# Design review: a nanobody against a Clostridiales thioredoxin-like protein

The target is a thioredoxin-like fold domain-containing protein from a Clostridiales bacterium.

Target sequence: MSNITLYHFEGCPACGHAKEWIKELYQEKPELKDAKVELVDVHKTPNFKAPAPFYYVPTFFVDGKKVLEGAVTKEKVEEILRQGLNA

Starting nanobody, numbered sequentially along the chain: QVQLVETGGGLVQPGGSLRLSCTASGFTSGYSSMNWVRQAPGKGLEWLSSINEKNGNILYADSVKGRFTISRDNAKNTLYLQMNSLQPDDTAVYFCAKLSYDPPGIGRYYWGQGTQVTVSS

In silico complex, binder last:
Amino acid sequence: MSNITLYHFEGCPACGHAKEWIKELYQEKPELKDAKVELVDVHKTPNFKAPAPFYYVPTFFVDGKKVLEGAVTKEKVEEILRQGLNA
Amino acid sequence: QVQLVETGGGLVQPGGSLRLSCTASGFTSGYSSMNWVRQAPGKGLEWLSSINEKNGNILYADSVKGRFTISRDNAKNTLYLQMNSLQPDDTAVYFCAKLSYDPPGIGRYYWGQGTQVTVSS
């Protein structure tokens, strides 16, 4: 299993969409629940780290590599979750 | 156009102090935070301290708590990081970063160019 990290903050609408799509995908396709996503709230996590710079939030990293930054879609979120399963 | 410019880096002896400044221009209001972030040689990025601009909340990484102090002068549009009791493992490039709300509803980090801090005998 790959490590999936989502950098986000409360009040960011695109971040909210990403989190909601993760929840929906877990319900619709239960096999995706094995792809765990670590949520890092950049405003509430005092000492968070990142493997590389990122310029937009939300941002997904998989195994230390930035794979999606900025505007997200449900289809892209599913791809990231499946990437996490194929590790 | 948003610009962040850091100054105040340099070479210091262990146990020494530096004050970093970050002057911001082109920002208006909004949901955001101002942050200090460092990158040690060959390492990833480490968030050290932040001020949430909406509620004024301040956070510190455990590695710098008690030694570093973040502050802001709104009249000068300047963010500060007072660094005391510096040790060799504080050697890094220090960045000022602002996380801001950017239409259409995403967050955007704006980064300065960074300033080098070197702690060495």

All structures here, and the effect of each substitution on binding, are computed predictions rather than measurements.

1. L99Y changes CDR3 of the starting design, which serves as the template until a variant improves on it. The binder's L99 rests against target F9 and H43. All told, the L99Y variant is predicted to bind more weakly. It has no reliable modelled pose, but a plausible reading is that the space beside these two rings suits leucine better than a bulky phenol.

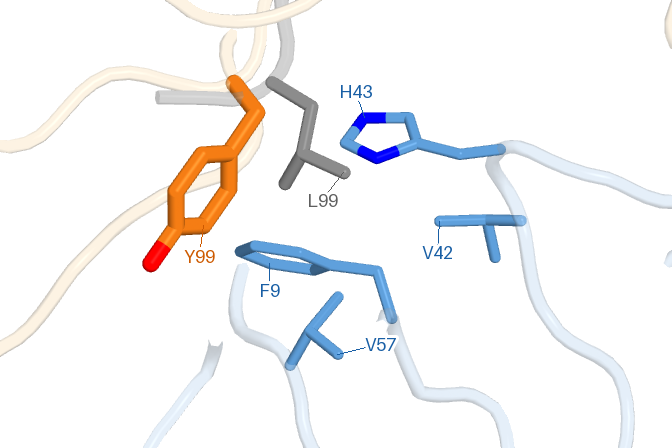
L99Y laid onto the template's pose, with the old side chain gray, the new one orange and target F9, V42, H43 and V57 blue. The close-ups each come from a single predicted structure, whose polar contacts are dashed; the text counts only contacts that most of the models share.

2. L99W puts tryptophan in place of the same leucine, beside target F9 and H43. Predicted affinity declines from the template, so L99 stays. The binding geometry is again uncertain. With both large aromatics faring worse, limited room at this position is a reasonable inference.

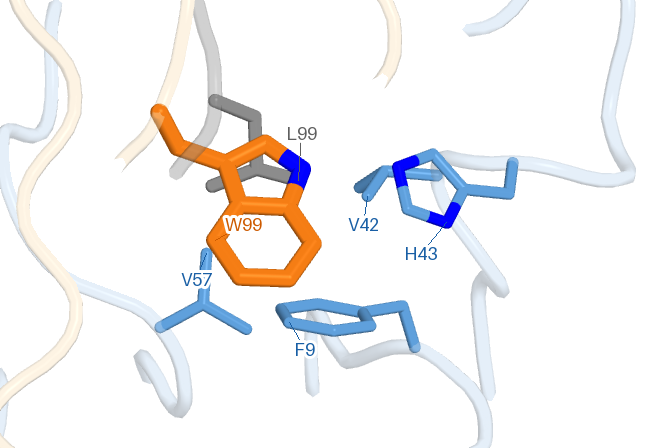
L99W laid onto the template's pose, near target F9, V42, H43 and V57.

3. I106G removes a CDR3 side chain that lies against target A14, Y56 and G70. The variant is expected to bind the target worse. It cannot be placed with confidence. Glycine probably gives up nonpolar contact while making the loop more flexible and costlier to order.

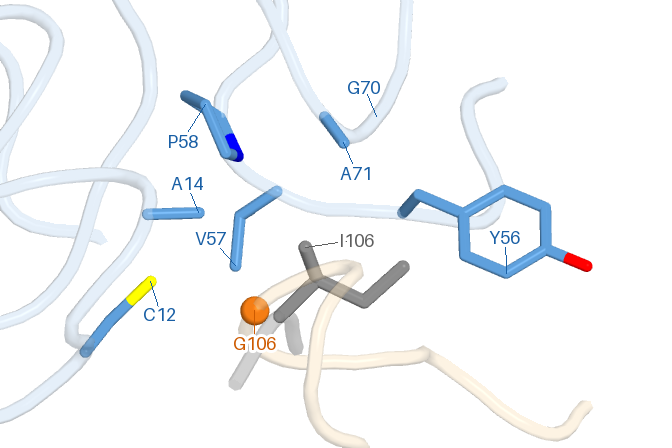
I106G among target residues including A14, Y56, G70 and A71.

4. I106W enlarges the same residue, where isoleucine meets target A14, Y56 and G70. Overall, computed binding is weaker, and the template keeps I106. No dependable pose emerges. Taken with the glycine result, this suggests a site that needs some hydrophobic bulk but cannot easily house an indole.

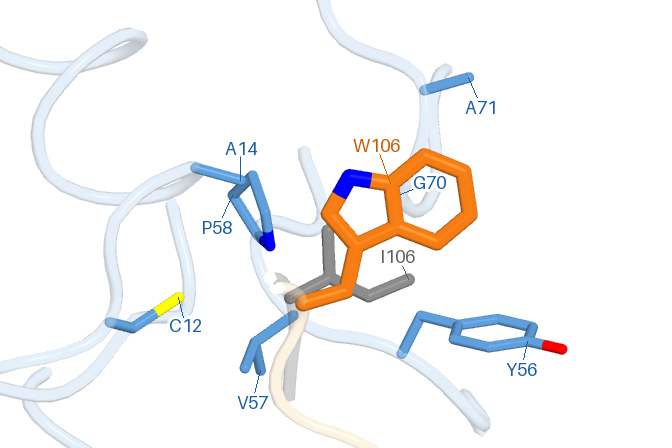
I106W with target A14, Y56, G70 and their neighbours.

5. G105L adds a side chain to a CDR3 glycine that forms a backbone-to-backbone hydrogen bond with A14, in a target helix. Modelled affinity falls below the template's. The new contacts are uncertain. Glycine may allow a close approach to the helix, or a turn in the loop, that leucine hinders.

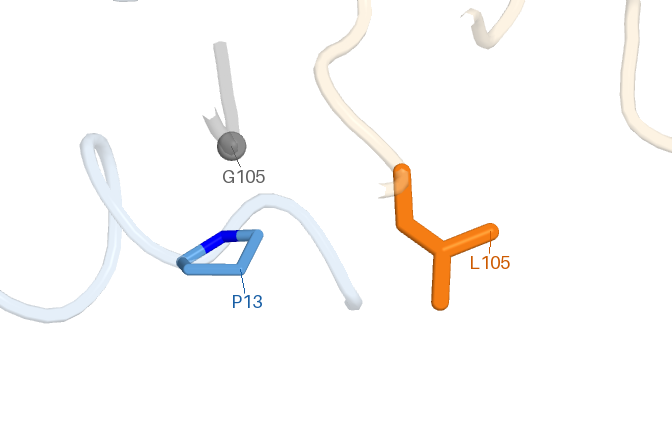
G105L laid onto the template's pose, beside target P13.

6. Y109F removes the hydroxyl from a CDR3 tyrosine that contacts target F54, Y55 and V57 and shares a main-chain hydrogen bond with Y55. The variant is predicted to bind worse, and the starting design remains the template. Its pose is unresolved. Phenylalanine retains both ring and backbone, so the tyrosine's contacts do not explain the loss.

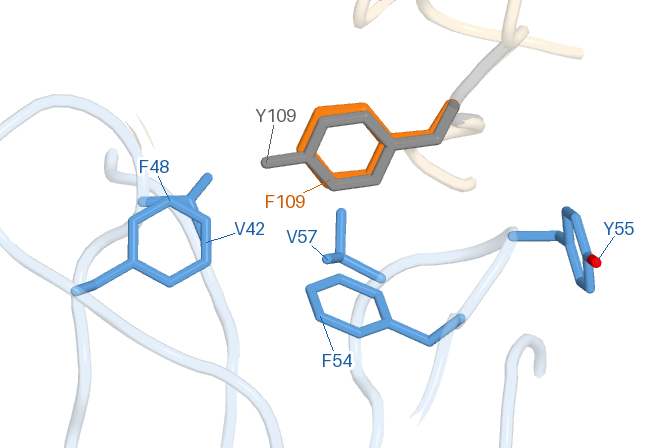
Y109F with target V42, F48, F54, Y55 and V57.

7. N52R lengthens a CDR2 residue that only grazes target H43. All told, the variant is predicted to bind far more strongly, and it becomes the template. R52 now lies against H43, and the hydrogen bond to that histidine passes from binder S33 to S32. Arginine's reach and flat guanidinium group probably let it cover the imidazole ring in a way the short asparagine cannot.

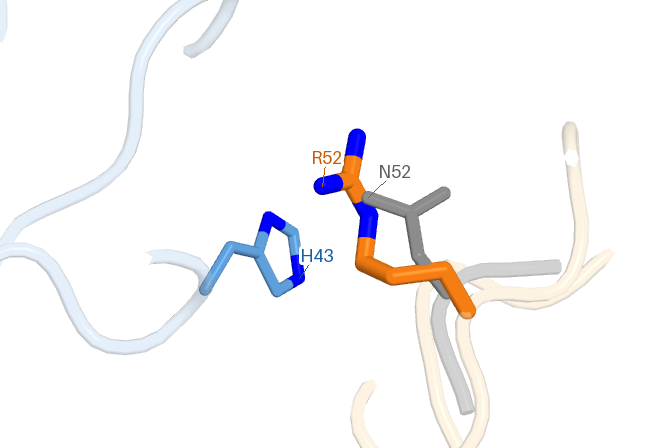
N52R beside target H43.

8. S33K places a long, positively charged side chain in CDR1, where the template's serine now makes only marginal contact with target H43. Predicted affinity drops steeply, and S33 is retained. There is no trustworthy pose to inspect. Lysine may crowd the histidine or bring unfavorable charge near binder R52; a light contact need not mean spare room.

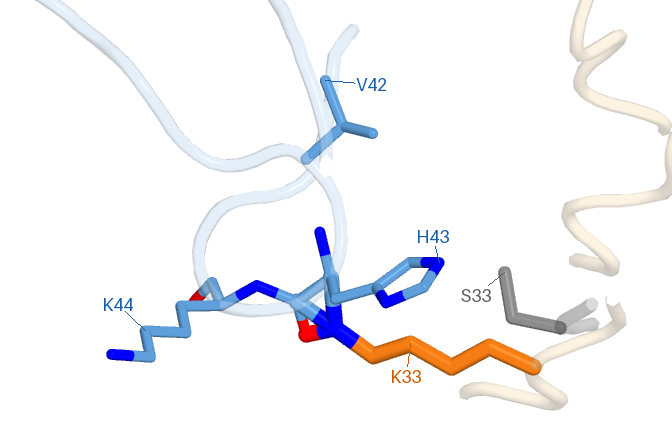
S33K near target V42, H43 and K44.

9. G107W replaces a CDR3 glycine whose backbone hydrogen-bonds to that of target V57. The variant is expected to bind far worse than the template. Its placement is uncertain, but backbone pairing brings two chains close together, and an indole could well force them apart.

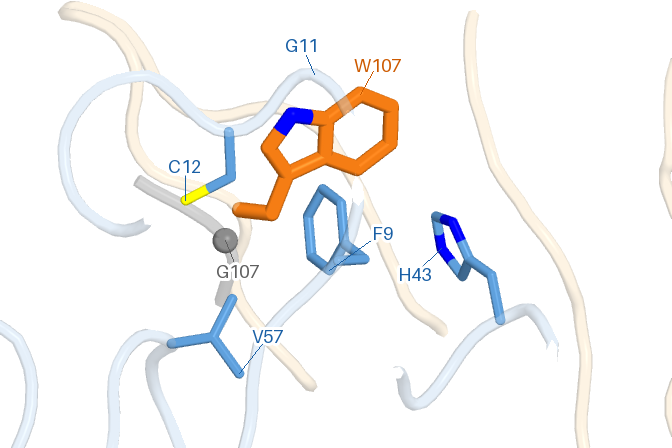
G107W among target F9, G11, C12, H43 and V57.

10. R52Q exchanges the CDR2 arginine lying against target H43 for a shorter, neutral amide. On the whole, computed binding is much weaker, so R52 stays. No reliable pose is obtained. Glutamine resembles the original asparagine, which suggests that a polar amide cannot stand in for arginine's length, charge or broad flat tip.

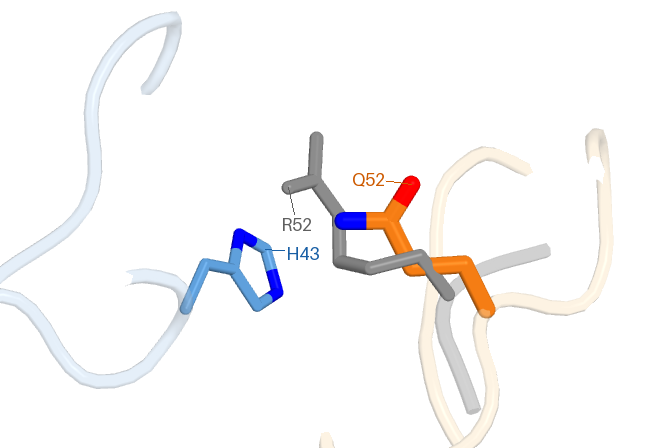
R52Q laid onto the template's pose, next to target H43.

11. G107I puts a branched aliphatic residue at the glycine that pairs with the main chain of target V57. Modelled affinity declines sharply from the template. The contacts cannot be assigned with confidence. Isoleucine is smaller than tryptophan, so the position may have little room for any side chain, or may need backbone angles that favor glycine.

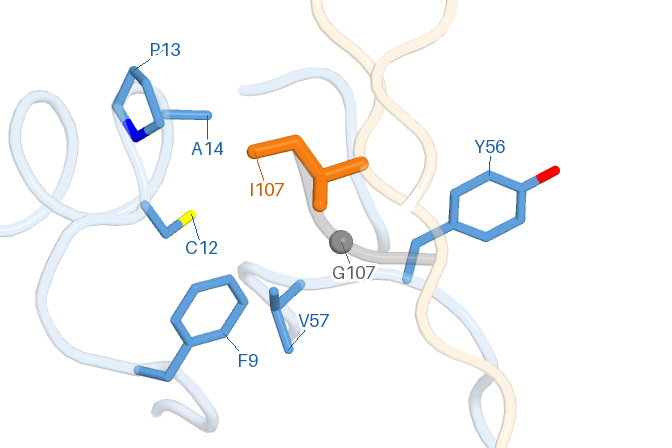
G107I with target residues including F9, C12, Y56 and V57.

12. S32L replaces the CDR1 serine that hydrogen-bonds to target H43 with a nonpolar residue. The variant is predicted to bind far better and becomes the template, carrying both N52R and S32L. L32 reaches target F9, while binder S33 regains its hydrogen bond to H43. In CDR3, Y101 gains a hydrogen bond to the backbone of target G11 and contact with C12. The likely benefit is that leucine covers an aromatic surface while the neighbouring serine takes over the polar role, perhaps helping CDR3 settle too.

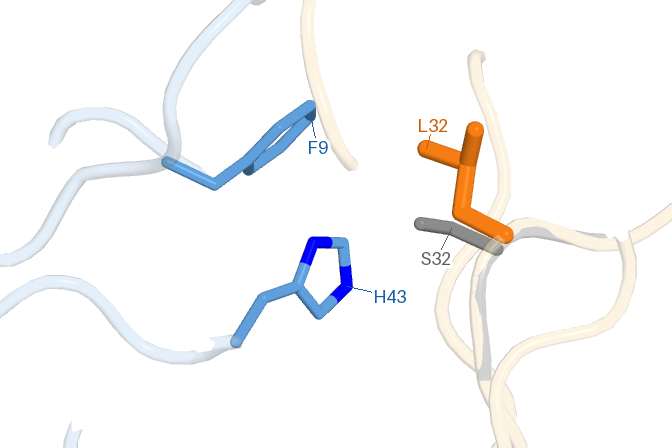
S32L with target F9 and H43.

13. R108D reverses the charge of a CDR3 residue that leans on target Y56. All told, the variant is expected to bind much more weakly, and R108 is kept. No convincing pose results. Arginine can lie along a tyrosine ring and offer a cation–π interaction, whereas aspartate is short and might also be repelled by the target's nearby E69.

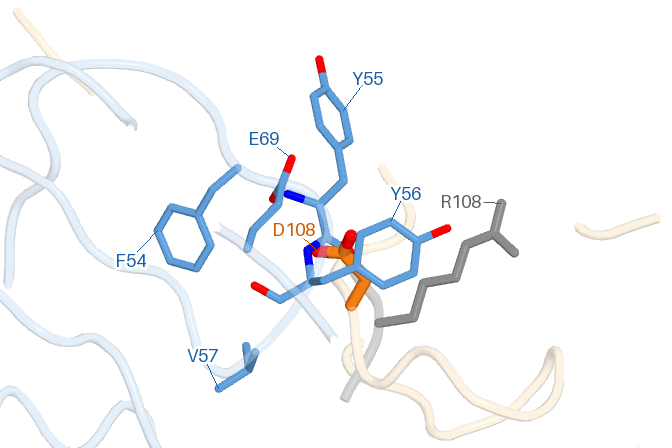
R108D laid onto the template's pose, with target F54, Y55, Y56, V57 and E69.

14. R52Y substitutes an aromatic ring for the arginine that covers target H43. Predicted affinity falls far below the template's. Y52 nevertheless still touches H43 and forms a hydrogen bond to its backbone. These contacts do not account for the decline, which may reflect the loss of arginine's charge or shape.

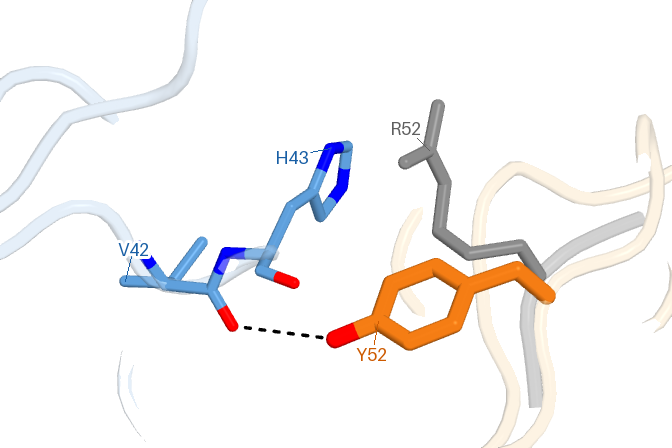
R52Y beside target V42 and H43.

15. R52K keeps the positive charge of the arginine against target H43 but trades its guanidinium for an amine. The variant is predicted to bind far worse, leaving R52 in place. K52 contacts H43 and hydrogen-bonds to its backbone, but binder S33 loses its bond to that residue. Binder W47 gains target P46 while losing F54, and binder L59 loses target K44. Charge alone appears insufficient: with asparagine, glutamine, tyrosine and lysine all inferior, the guanidinium group on its long stem is probably what matters.

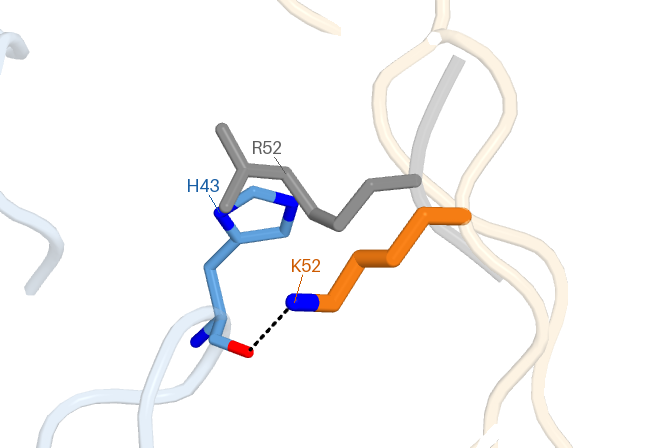
R52K next to target H43.

16. G107I is made again, now on the template containing L32, at the glycine bonded to the backbone of target V57. Overall, modelled binding is much weaker, and G107 stays. The pose is once more uncertain. The apparent need for glycine holds with either residue at binder position 32, pointing to a constraint local to CDR3.

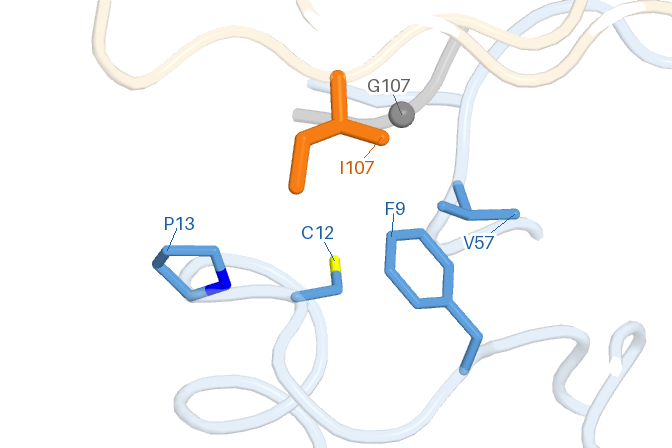
G107I with target F9, C12, P13 and V57.

17. I106L shifts the branch point of a CDR3 side chain that, in this template, touches target Y56, G70 and A71. Predicted affinity shows no real departure from the template, which keeps I106. L106 retains only the G70 contact. Binder Y101 loses its interactions with target G11 and C12, while binder L32 gains contact with H43. Given the glycine and tryptophan results, medium hydrophobic bulk may matter more here than the exact contacts.

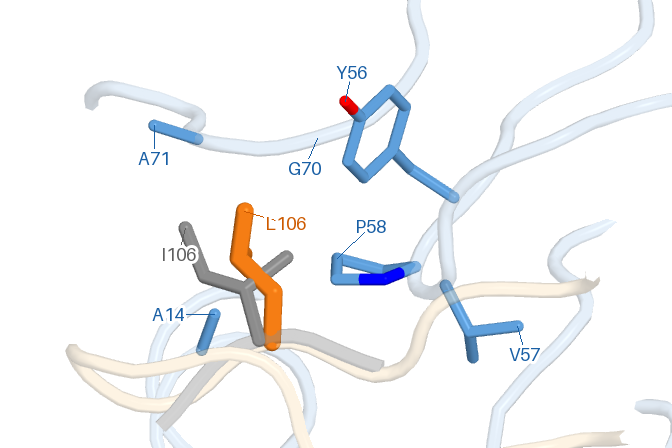
I106L among target residues including Y56, G70 and A71.

The best design carries S32L and N52R and is predicted to bind far better than the start, with a confidently modelled interface.

Final sequence: QVQLVETGGGLVQPGGSLRLSCTASGFTSGYLSMNWVRQAPGKGLEWLSSIREKNGNILYADSVKGRFTISRDNAKNTLYLQMNSLQPDDTAVYFCAKLSYDPPGIGRYYWGQGTQVTVSS

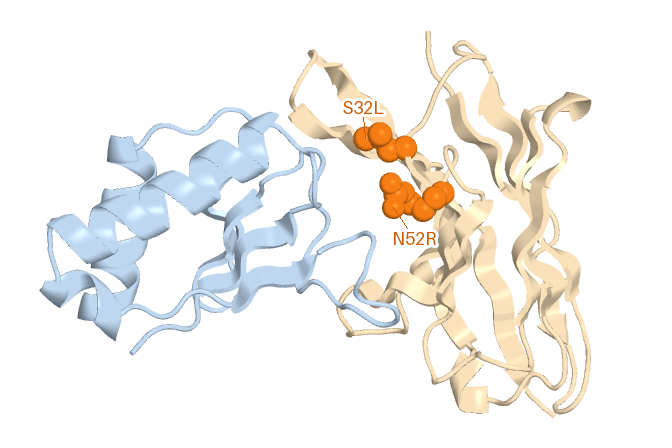
The whole final complex, with the target pale blue, the binder pale orange and the substituted side chains L32 and R52 as orange spheres.

The predictions favor a binder that surrounds target F9 and H43. That means arginine at binder position 52 against the histidine, leucine at 32 against the phenylalanine, a small hydrogen-bonding serine at 33, and leucine at 99 touching both rings. They disfavor amides, tyrosine and even lysine at 52, lysine at 33, and large aromatics at 99.

Further along CDR3, the predictions favor glycine at 105 and 107, where the binder's backbone meets that of target A14 and V57. They also favor isoleucine or leucine at 106, arginine at 108 against target Y56, and tyrosine at 109 against target F54, Y55 and V57. Binder Y101 covers the target from F9 to P13, and binder L45, E46, W47, L59, A61 and W111 line the target's K44 to Y55 stretch, though no variant tests these positions. In CDR3, the changes to avoid for predicted affinity are bulk at either glycine, glycine or tryptophan at 106, aspartate at 108, and loss of the hydroxyl at 109.